Engineer: The target is a putative pterin-4-alpha-carbinolamine dehydratase from Photobacterium: MTSLDKLKCEACHSGSPKLSDDVLAEYMEALPEWQVINPNGVNRITRTFKFSNYKQAWEFSNKVSQLAEEEFHHPTLVLEWGKVTVTWWTHDIKGIHLNDVICAKNTEKLFLS

The starting design is an 88-residue minibinder: VSNLDNLPPSQRLALRLLREQARALGVSIEAYREGEPGRARLIVRASFSMGFELIVILPPEDLESEEELREFARSVGRMWAFAKRRSQ

A model of the two together, with the target as the first chain:
Amino acid sequence: MTSLDKLKCEACHSGSPKLSDDVLAEYMEALPEWQVINPNGVNRITRTFKFSNYKQAWEFSNKVSQLAEEEFHHPTLVLEWGKVTVTWWTHDIKGIHLNDVICAKNTEKLFLS
Amino acid sequence: VSNLDNLPPSQRLALRLLREQARALGVSIEAYREGEPGRARLIVRASFSMGFELIVILPPEDLESEEELREFARSVGRMWAFAKRRSQ
Repeated sequence: MTSLDKLKCEACHSGSPKLSDDVLAEYMEALPEWQVINPNGVNRITRTFKFSNYKQAWEFSNKVSQLAEEEFHHPTLVLEWGKVTVTWWTHDIKGIHLNDVICAKNTEKLFLS
Repeated sequence: VSNLDNLPPSQRLALRLLREQARALGVSIEAYREGEPGRARLIVRASFSMGFELIVILPPEDLESEEELREFARSVGRMWAFAKRRSQ
């Protein structure tokens, strides 16, 4: 399985494949701080990033928004005091695409940098 | 329509500023409170095409300052403007 660090997001449309549960589980081993959740039967990957104040959380959310612009792929983003919850999933396929996993990795790089 | 008459000061200012941003950008937002009386959070949801949502949650506690709230609202506005451009 190719390392996430080497993968690039690709264009996605309604016919693009969801990751199978087995393939997703393998990628999630590289994302130990993220969780798979299944609200309303739709798999998503999510992580809450914690900060000391709203300004740090806001600055991080701006970086995630810019990542989304660069990759042409959007998370659900919840900004609150001292926390940003980022949830990657693909609306067109109602599930998790490889792009979501790639974006999750890139999101945590923004946090570590 | 939800009861937004008795918001804590920080939530009241934040909502006003966020509504100003939404009006200026032509972004549709929905605001409501969630939680127990006295501890309710203010939820501001912006919706875009394809079911994309950006959600801002303000706690009942006062934030640091009016200047910080204004900066916060401008940042949310930039995120909304970006999302709107992508949804068209």

Where do they meet?

Analyst: Every structure and outcome here is a computed prediction, with nothing measured. The binder's third strand pairs with a target strand, Ile55 and Ile57 making backbone hydrogen bonds along target Leu77 to Leu79. Its second helix lies across target Tyr54, Trp58, Asn62 and Glu69, and binder Arg41 forms a salt bridge with target Glu80.

Engineer: Call the best design so far the template. The first mutant carries Glu53Gln and Arg86Ser. Strand residue Glu53 grazes target Pro75 to Leu77, while helix residue Arg86 contacts target Phe72 and His74. What happens?

Analyst: It ranks about the same, so the template stays. Gln53 makes a backbone hydrogen bond with target Leu77, while Ser86 loses the bond to target Phe72. The effects may cancel.

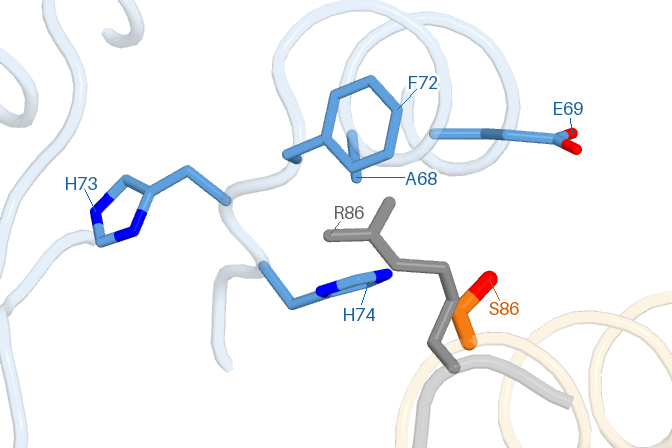
Arg86Ser near target Phe72 and His74, with the old side chain gray, the new one orange and target residues blue. Here and below, any dashes link polar atoms that lie close in one sampled model; the discussion ignores those that don't recur across predictions.

Engineer: What about Glu64Leu, at a loop position with no steady target contact?

Analyst: This is a far better predicted binder and becomes the template. Leu64 rests against target Tyr54 and Trp58, and other binder residues gain contacts with target His74 and Thr76. Leucine probably suits those aromatic rings because it can cover them without the cost of burying a charge.

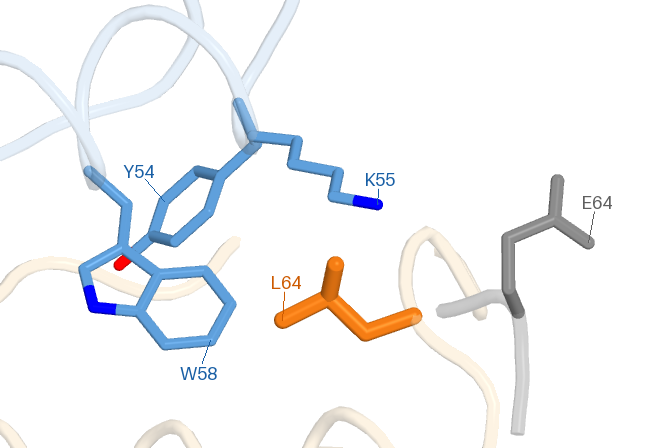
Glu64Leu near target Tyr54, Lys55 and Trp58, with the old binder laid onto the new pose.

Engineer: In the helix, Glu68 forms a salt bridge with target Lys55, and Arg86 now contacts target Glu69 and Phe72. How do Glu68Val and Arg86Ala fare?

Analyst: The mutant ranks far lower. Val68 loses the salt bridge, and Ala86 loses a hydrogen bond to the backbone of target Glu69. Removing these polar anchors probably loosens the helix's hold, though their shares cannot be separated.

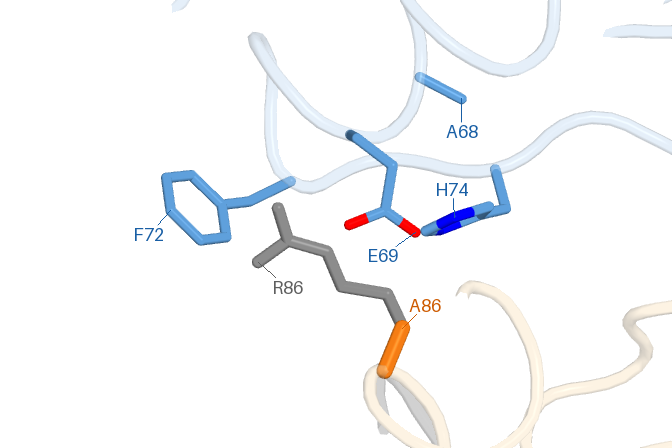
Arg86Ala beside target Glu69, Phe72 and His74.

Engineer: The binder's own Phe72, in that helix, touches target Tyr54, Trp58 and Leu79. What does Phe72Leu do?

Analyst: It is expected to hurt, and is dropped. Leu72 keeps both aromatic partners but no longer reaches Leu79, so it probably fills this hydrophobic patch less completely.

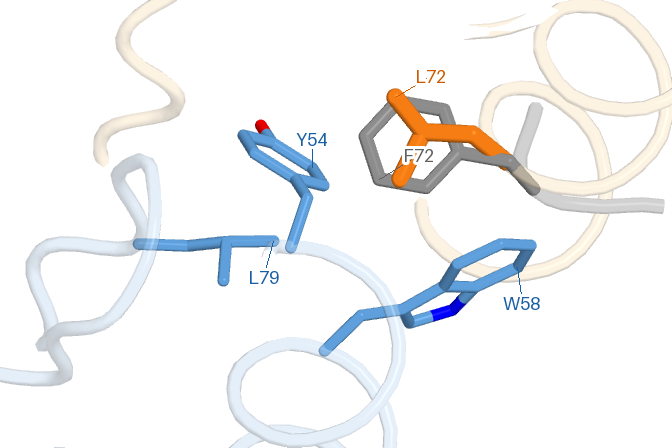
Phe72Leu among target Tyr54, Trp58 and Leu79.

Engineer: Take Tyr32Arg with Phe82Arg. Tyr32, on the first strand, has no lasting target contact, and helix residue Phe82 leans on target Glu69.

Analyst: The ranking hardly moves, and neither is kept. Arg32 stays out of contact, while Arg82 hydrogen-bonds to target Asn62 and Ser65 and pairs with Glu69's charge. Losses at target His74, Thr76 and His91 may offset that.

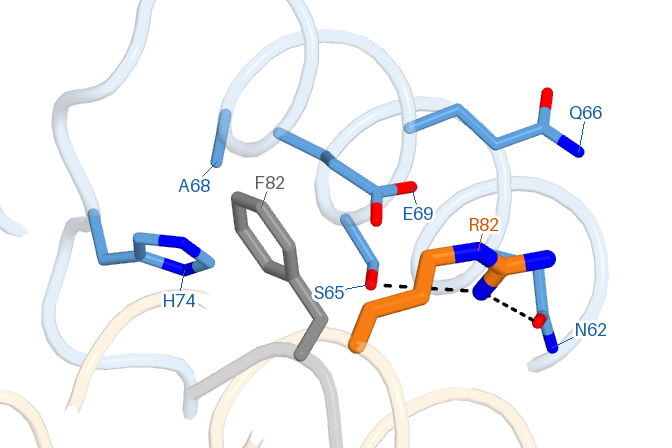
Phe82Arg alongside target Asn62, Ser65, Gln66 and Glu69.

Engineer: And Glu53Asp with Leu58Met? On the pairing strand, Glu53 now hydrogen-bonds to target Thr76 and Leu77, and Leu58 touches target Tyr54.

Analyst: That is a far poorer predicted binder. Met58 still meets Tyr54, but Asp53 keeps only the Leu77 bond, and binder Leu54 and Ala83 leave target His74. Aspartate is shorter and generally less suited to strands, which may matter, but it is not tested alone.

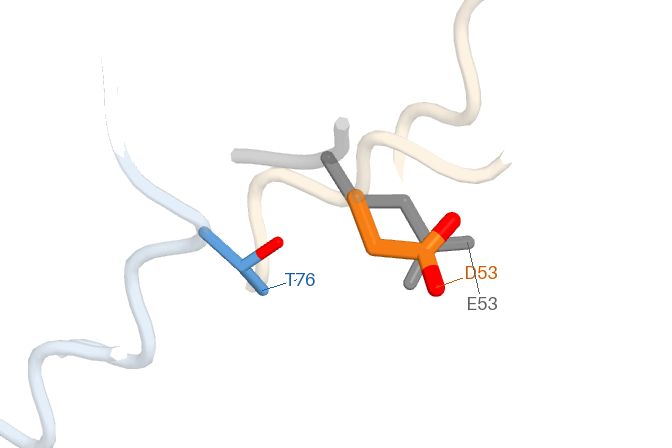
Glu53Asp next to target Thr76.

Engineer: Suppose Met50Asn accompanies Phe72Leu. Loop residue Met50 lies against target His91, and binder Phe72 against target Tyr54, Trp58 and Leu79.

Analyst: This mutant ranks higher, and both substitutions enter the template. Asn50 hydrogen-bonds to target His74, and binder Glu53 extends the backbone pairing to target Pro75. Leu72 again misses Leu79. Since Phe72Leu alone ranks lower on the same template, Met50Asn probably supplies the gain by settling the start of the strand.

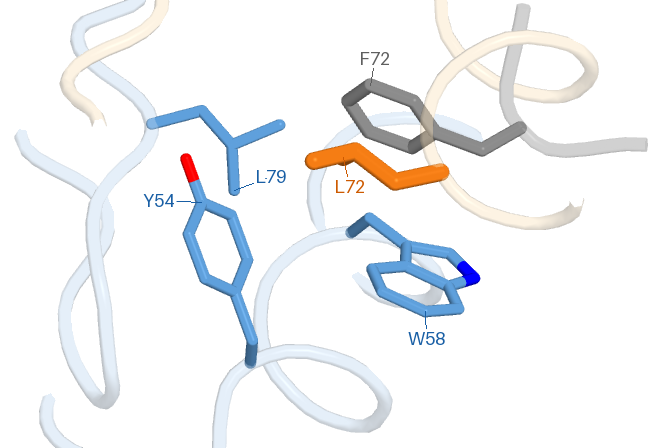
Phe72Leu with target Tyr54, Trp58 and Leu79.

Engineer: What of Asn50Asp and Val56Ile? Asn50 holds target His74, and strand residue Val56 only brushes target Tyr54 and Leu79.

Analyst: The pair is inferior by the score. Ile56 reaches Leu79, but Asp50 lets go of His74, and the pairing with target Pro75 disappears. That suggests the neutral amide supports a loop arrangement that a carboxylate does not.

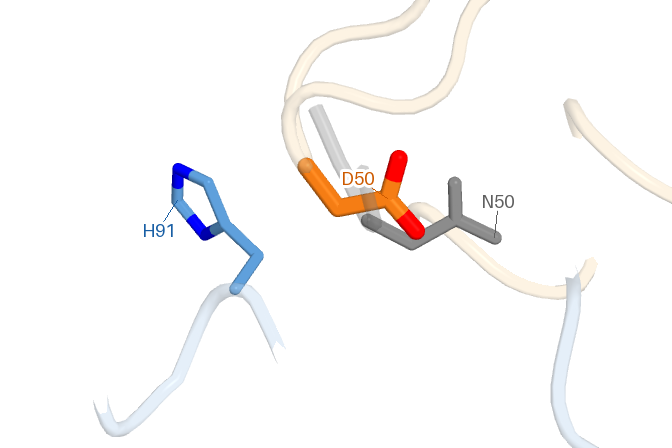
Asn50Asp near target His91, with the old binder superimposed on the new pose.

Engineer: Consider Ile57Lys with Leu72Tyr. Ile57 lies over target Val78 and Glu80, and Leu72 against target Tyr54 and Trp58.

Analyst: The mutant is expected to be a weaker binder. Lys57 preserves the strand contacts, and Tyr72 adds a hydrogen bond to Tyr54 and reaches target Leu79, although binder Leu64 loses target Trp81. These contacts do not clearly explain the decline.

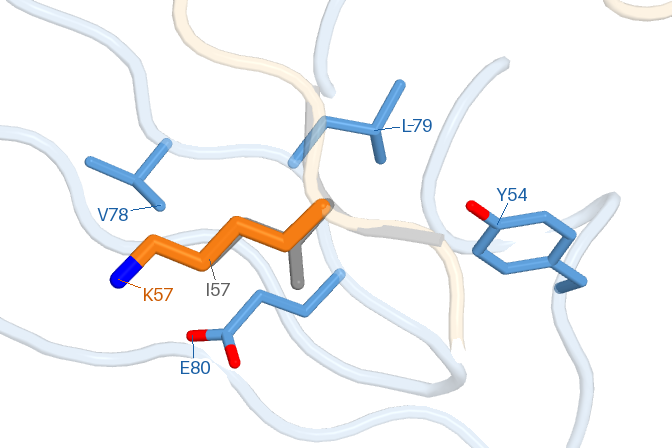
Ile57Lys near target Tyr54, Val78, Leu79 and Glu80.

Engineer: How about Leu72Asp alone, replacing the leucine against target Tyr54 and Trp58?

Analyst: It ranks far lower. Asp72 retains only Trp58, and binder Glu53 loses its bonds to target Pro75 and Thr76. The likely cost is stripping water from a charged group in a hydrophobic patch.

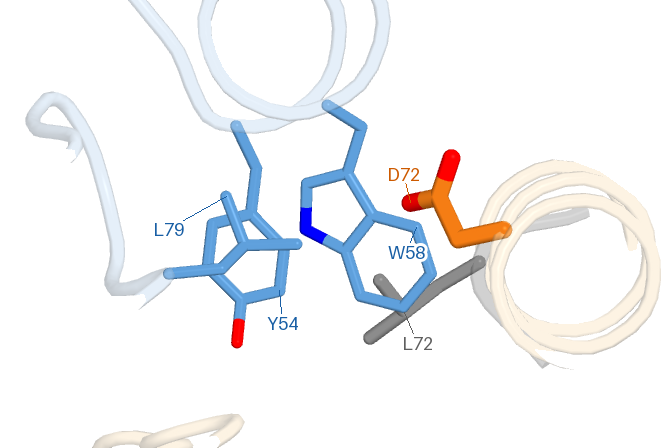
Leu72Asp facing target Tyr54, Trp58 and Leu79.

Engineer: Phe82 and Arg86 both touch target Glu69, Arg86 through a salt bridge. What comes of Phe82Arg with Arg86Thr?

Analyst: This mutant is superior by the score and becomes the template. Arg82 hydrogen-bonds to target Asn62 and Ser65 and stretches along Gln66 and Glu69, while Thr86 hydrogen-bonds to Glu69. Polar side chains plausibly suit this polar helix face. Phe82Arg brings no net gain in its earlier pairing, so the credit belongs to the combination on this template.

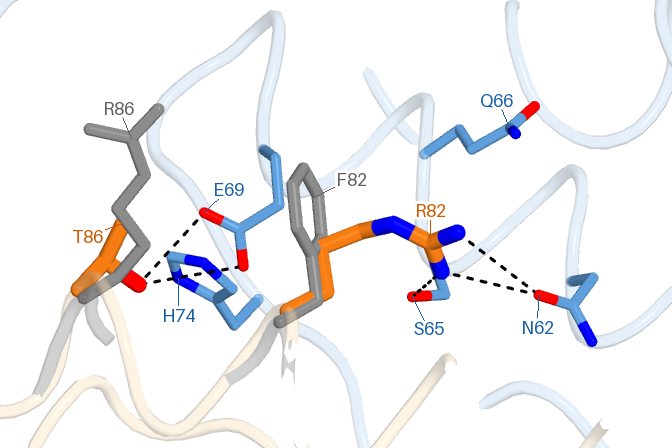
Phe82Arg and Arg86Thr along target Asn62, Ser65, Gln66 and Glu69.

Engineer: What about Ile57Phe and Arg78Tyr? Ile57 covers target Val78 and Glu80, and helix residue Arg78 skims target Asn62.

Analyst: The ranking is essentially unchanged, as is the template. Both new residues repeat the old contacts. Elsewhere, a salt bridge forms with target Lys55 and the one with Glu80 breaks, possibly an even trade.

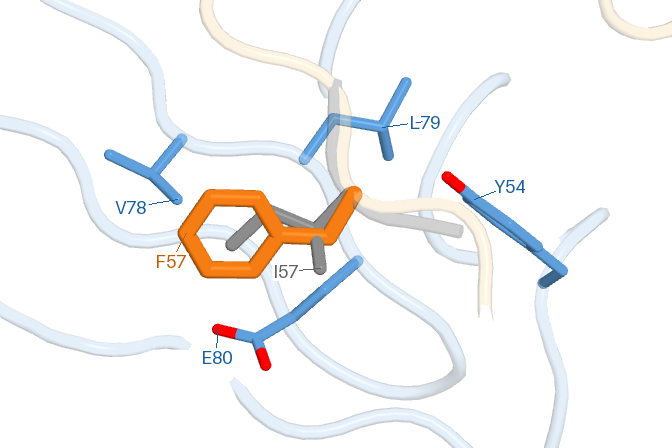
Ile57Phe beside target Tyr54, Val78, Leu79 and Glu80.

Engineer: Helix residue Glu71 touches target Trp58, and Leu72 touches both that ring and target Tyr54. How do Glu71Met and Leu72Arg do?

Analyst: They are expected to hurt greatly. Met71 has no stable contact, and binder Ser75 and Thr86 lose hydrogen bonds to the target helix. Arg72 still meets both rings, but its charge may be poorly accommodated, as with aspartate. Glu71Met could also contribute.

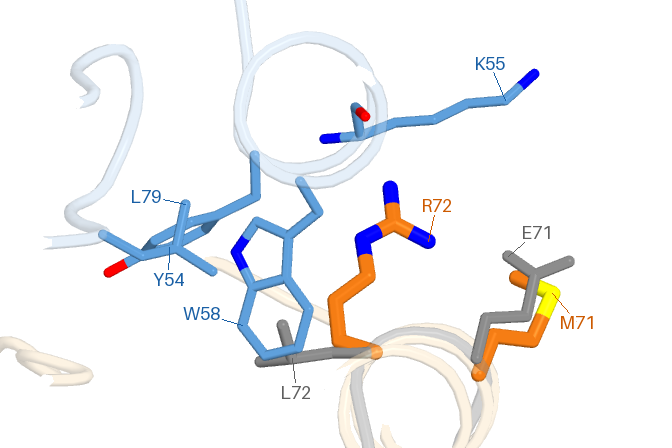
Leu72Arg and Glu71Met near target Tyr54, Lys55, Trp58 and Leu79.

Engineer: And Ile55Lys? Ile55 pairs its backbone with target Leu77 and Leu79 and rests on Val78.

Analyst: It ranks about level and is not adopted. Lys55 keeps all those contacts, probably because the hydrogen bonds need only the backbone and lysine's hydrocarbon stem can cover Val78.

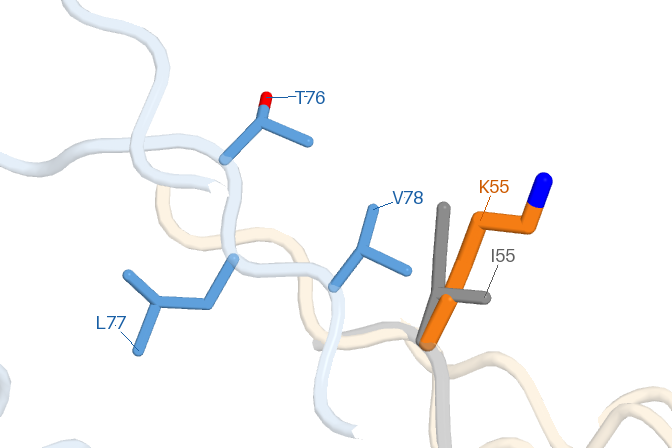
Ile55Lys opposite target Thr76, Leu77 and Val78.

Engineer: What if Ile55Val, at that position over target Val78, comes with Glu71Lys, where glutamate touches target Trp58?

Analyst: Predicted binding is about the same, so the template stands. Val55 maintains the pairing, and Lys71 still lies on Trp58. Tolerance of the charge reversal suggests that this contact depends on the side chain's stem more than its tip.

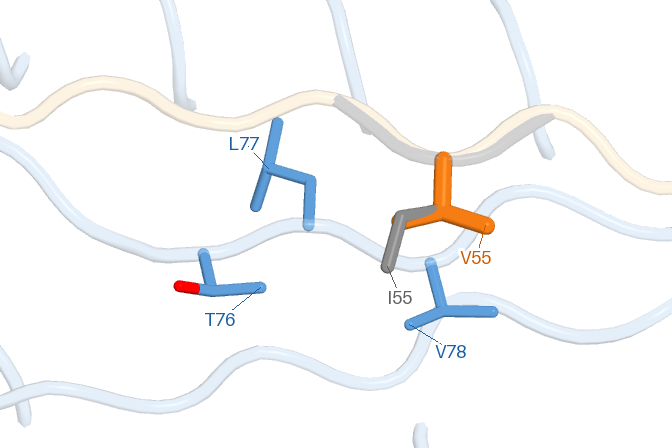
Ile55Val across from target Thr76, Leu77 and Val78.

Engineer: Strand residue Leu54 sits against target Leu77, and helix residue Val76 grazes target Leu79. What do Leu54Gln and Val76Ser give?

Analyst: A poorer predicted binder. Gln54 only brushes Leu77 and Leu79, Ser76 makes no persistent contact, and binder Arg82 loses its bond to target Asn62. Together, the polar replacements probably weaken the hydrophobic packing where strand and helix meet the target.

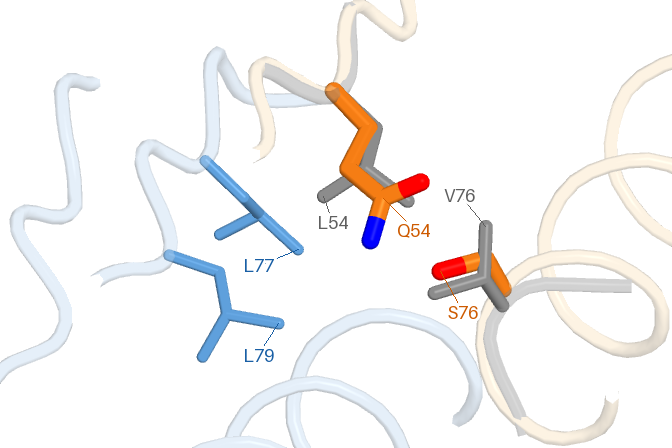
Leu54Gln and Val76Ser near target Leu77 and Leu79.

Engineer: Which design is best overall?

Analyst: The one carrying Met50Asn, Glu64Leu, Phe72Leu, Phe82Arg and Arg86Thr, which ranks far higher than the start and has a confidently predicted interface: VSNLDNLPPSQRLALRLLREQARALGVSIEAYREGEPGRARLIVRASFSNGFELIVILPPEDLLSEEELRELARSVGRMWARAKRTSQ

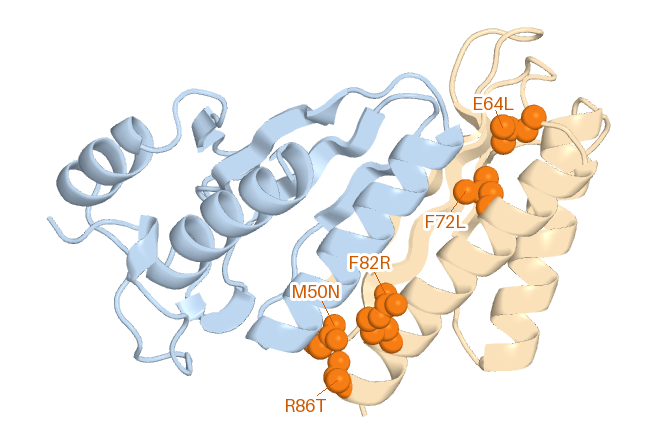
The whole final complex, with the target pale blue, the binder pale orange and side chains that differ from the start as orange spheres.

Engineer: So what does this target want from a binder?

Analyst: The predictions favor a strand whose residues 53, 55 and 57 pair with the target backbone from Pro75 to Leu79, preceded by Asn50 against target His74. They favor hydrophobic side chains at binder 64 and 72 for the patch around target Tyr54 and Trp58, and leucine at 54 against target Leu77. Along the target's polar face from Asn62 to Glu69, they favor hydrogen-bonding partners, here Arg82 together with Thr86.

Binder position 55 tolerates lysine or valine. The predictions argue against charge at 72 and, less certainly because the substitutions come in pairs, against aspartate at 50 or 53, polar residues at 54 and 76, and removing the polar anchors at 68 and 86.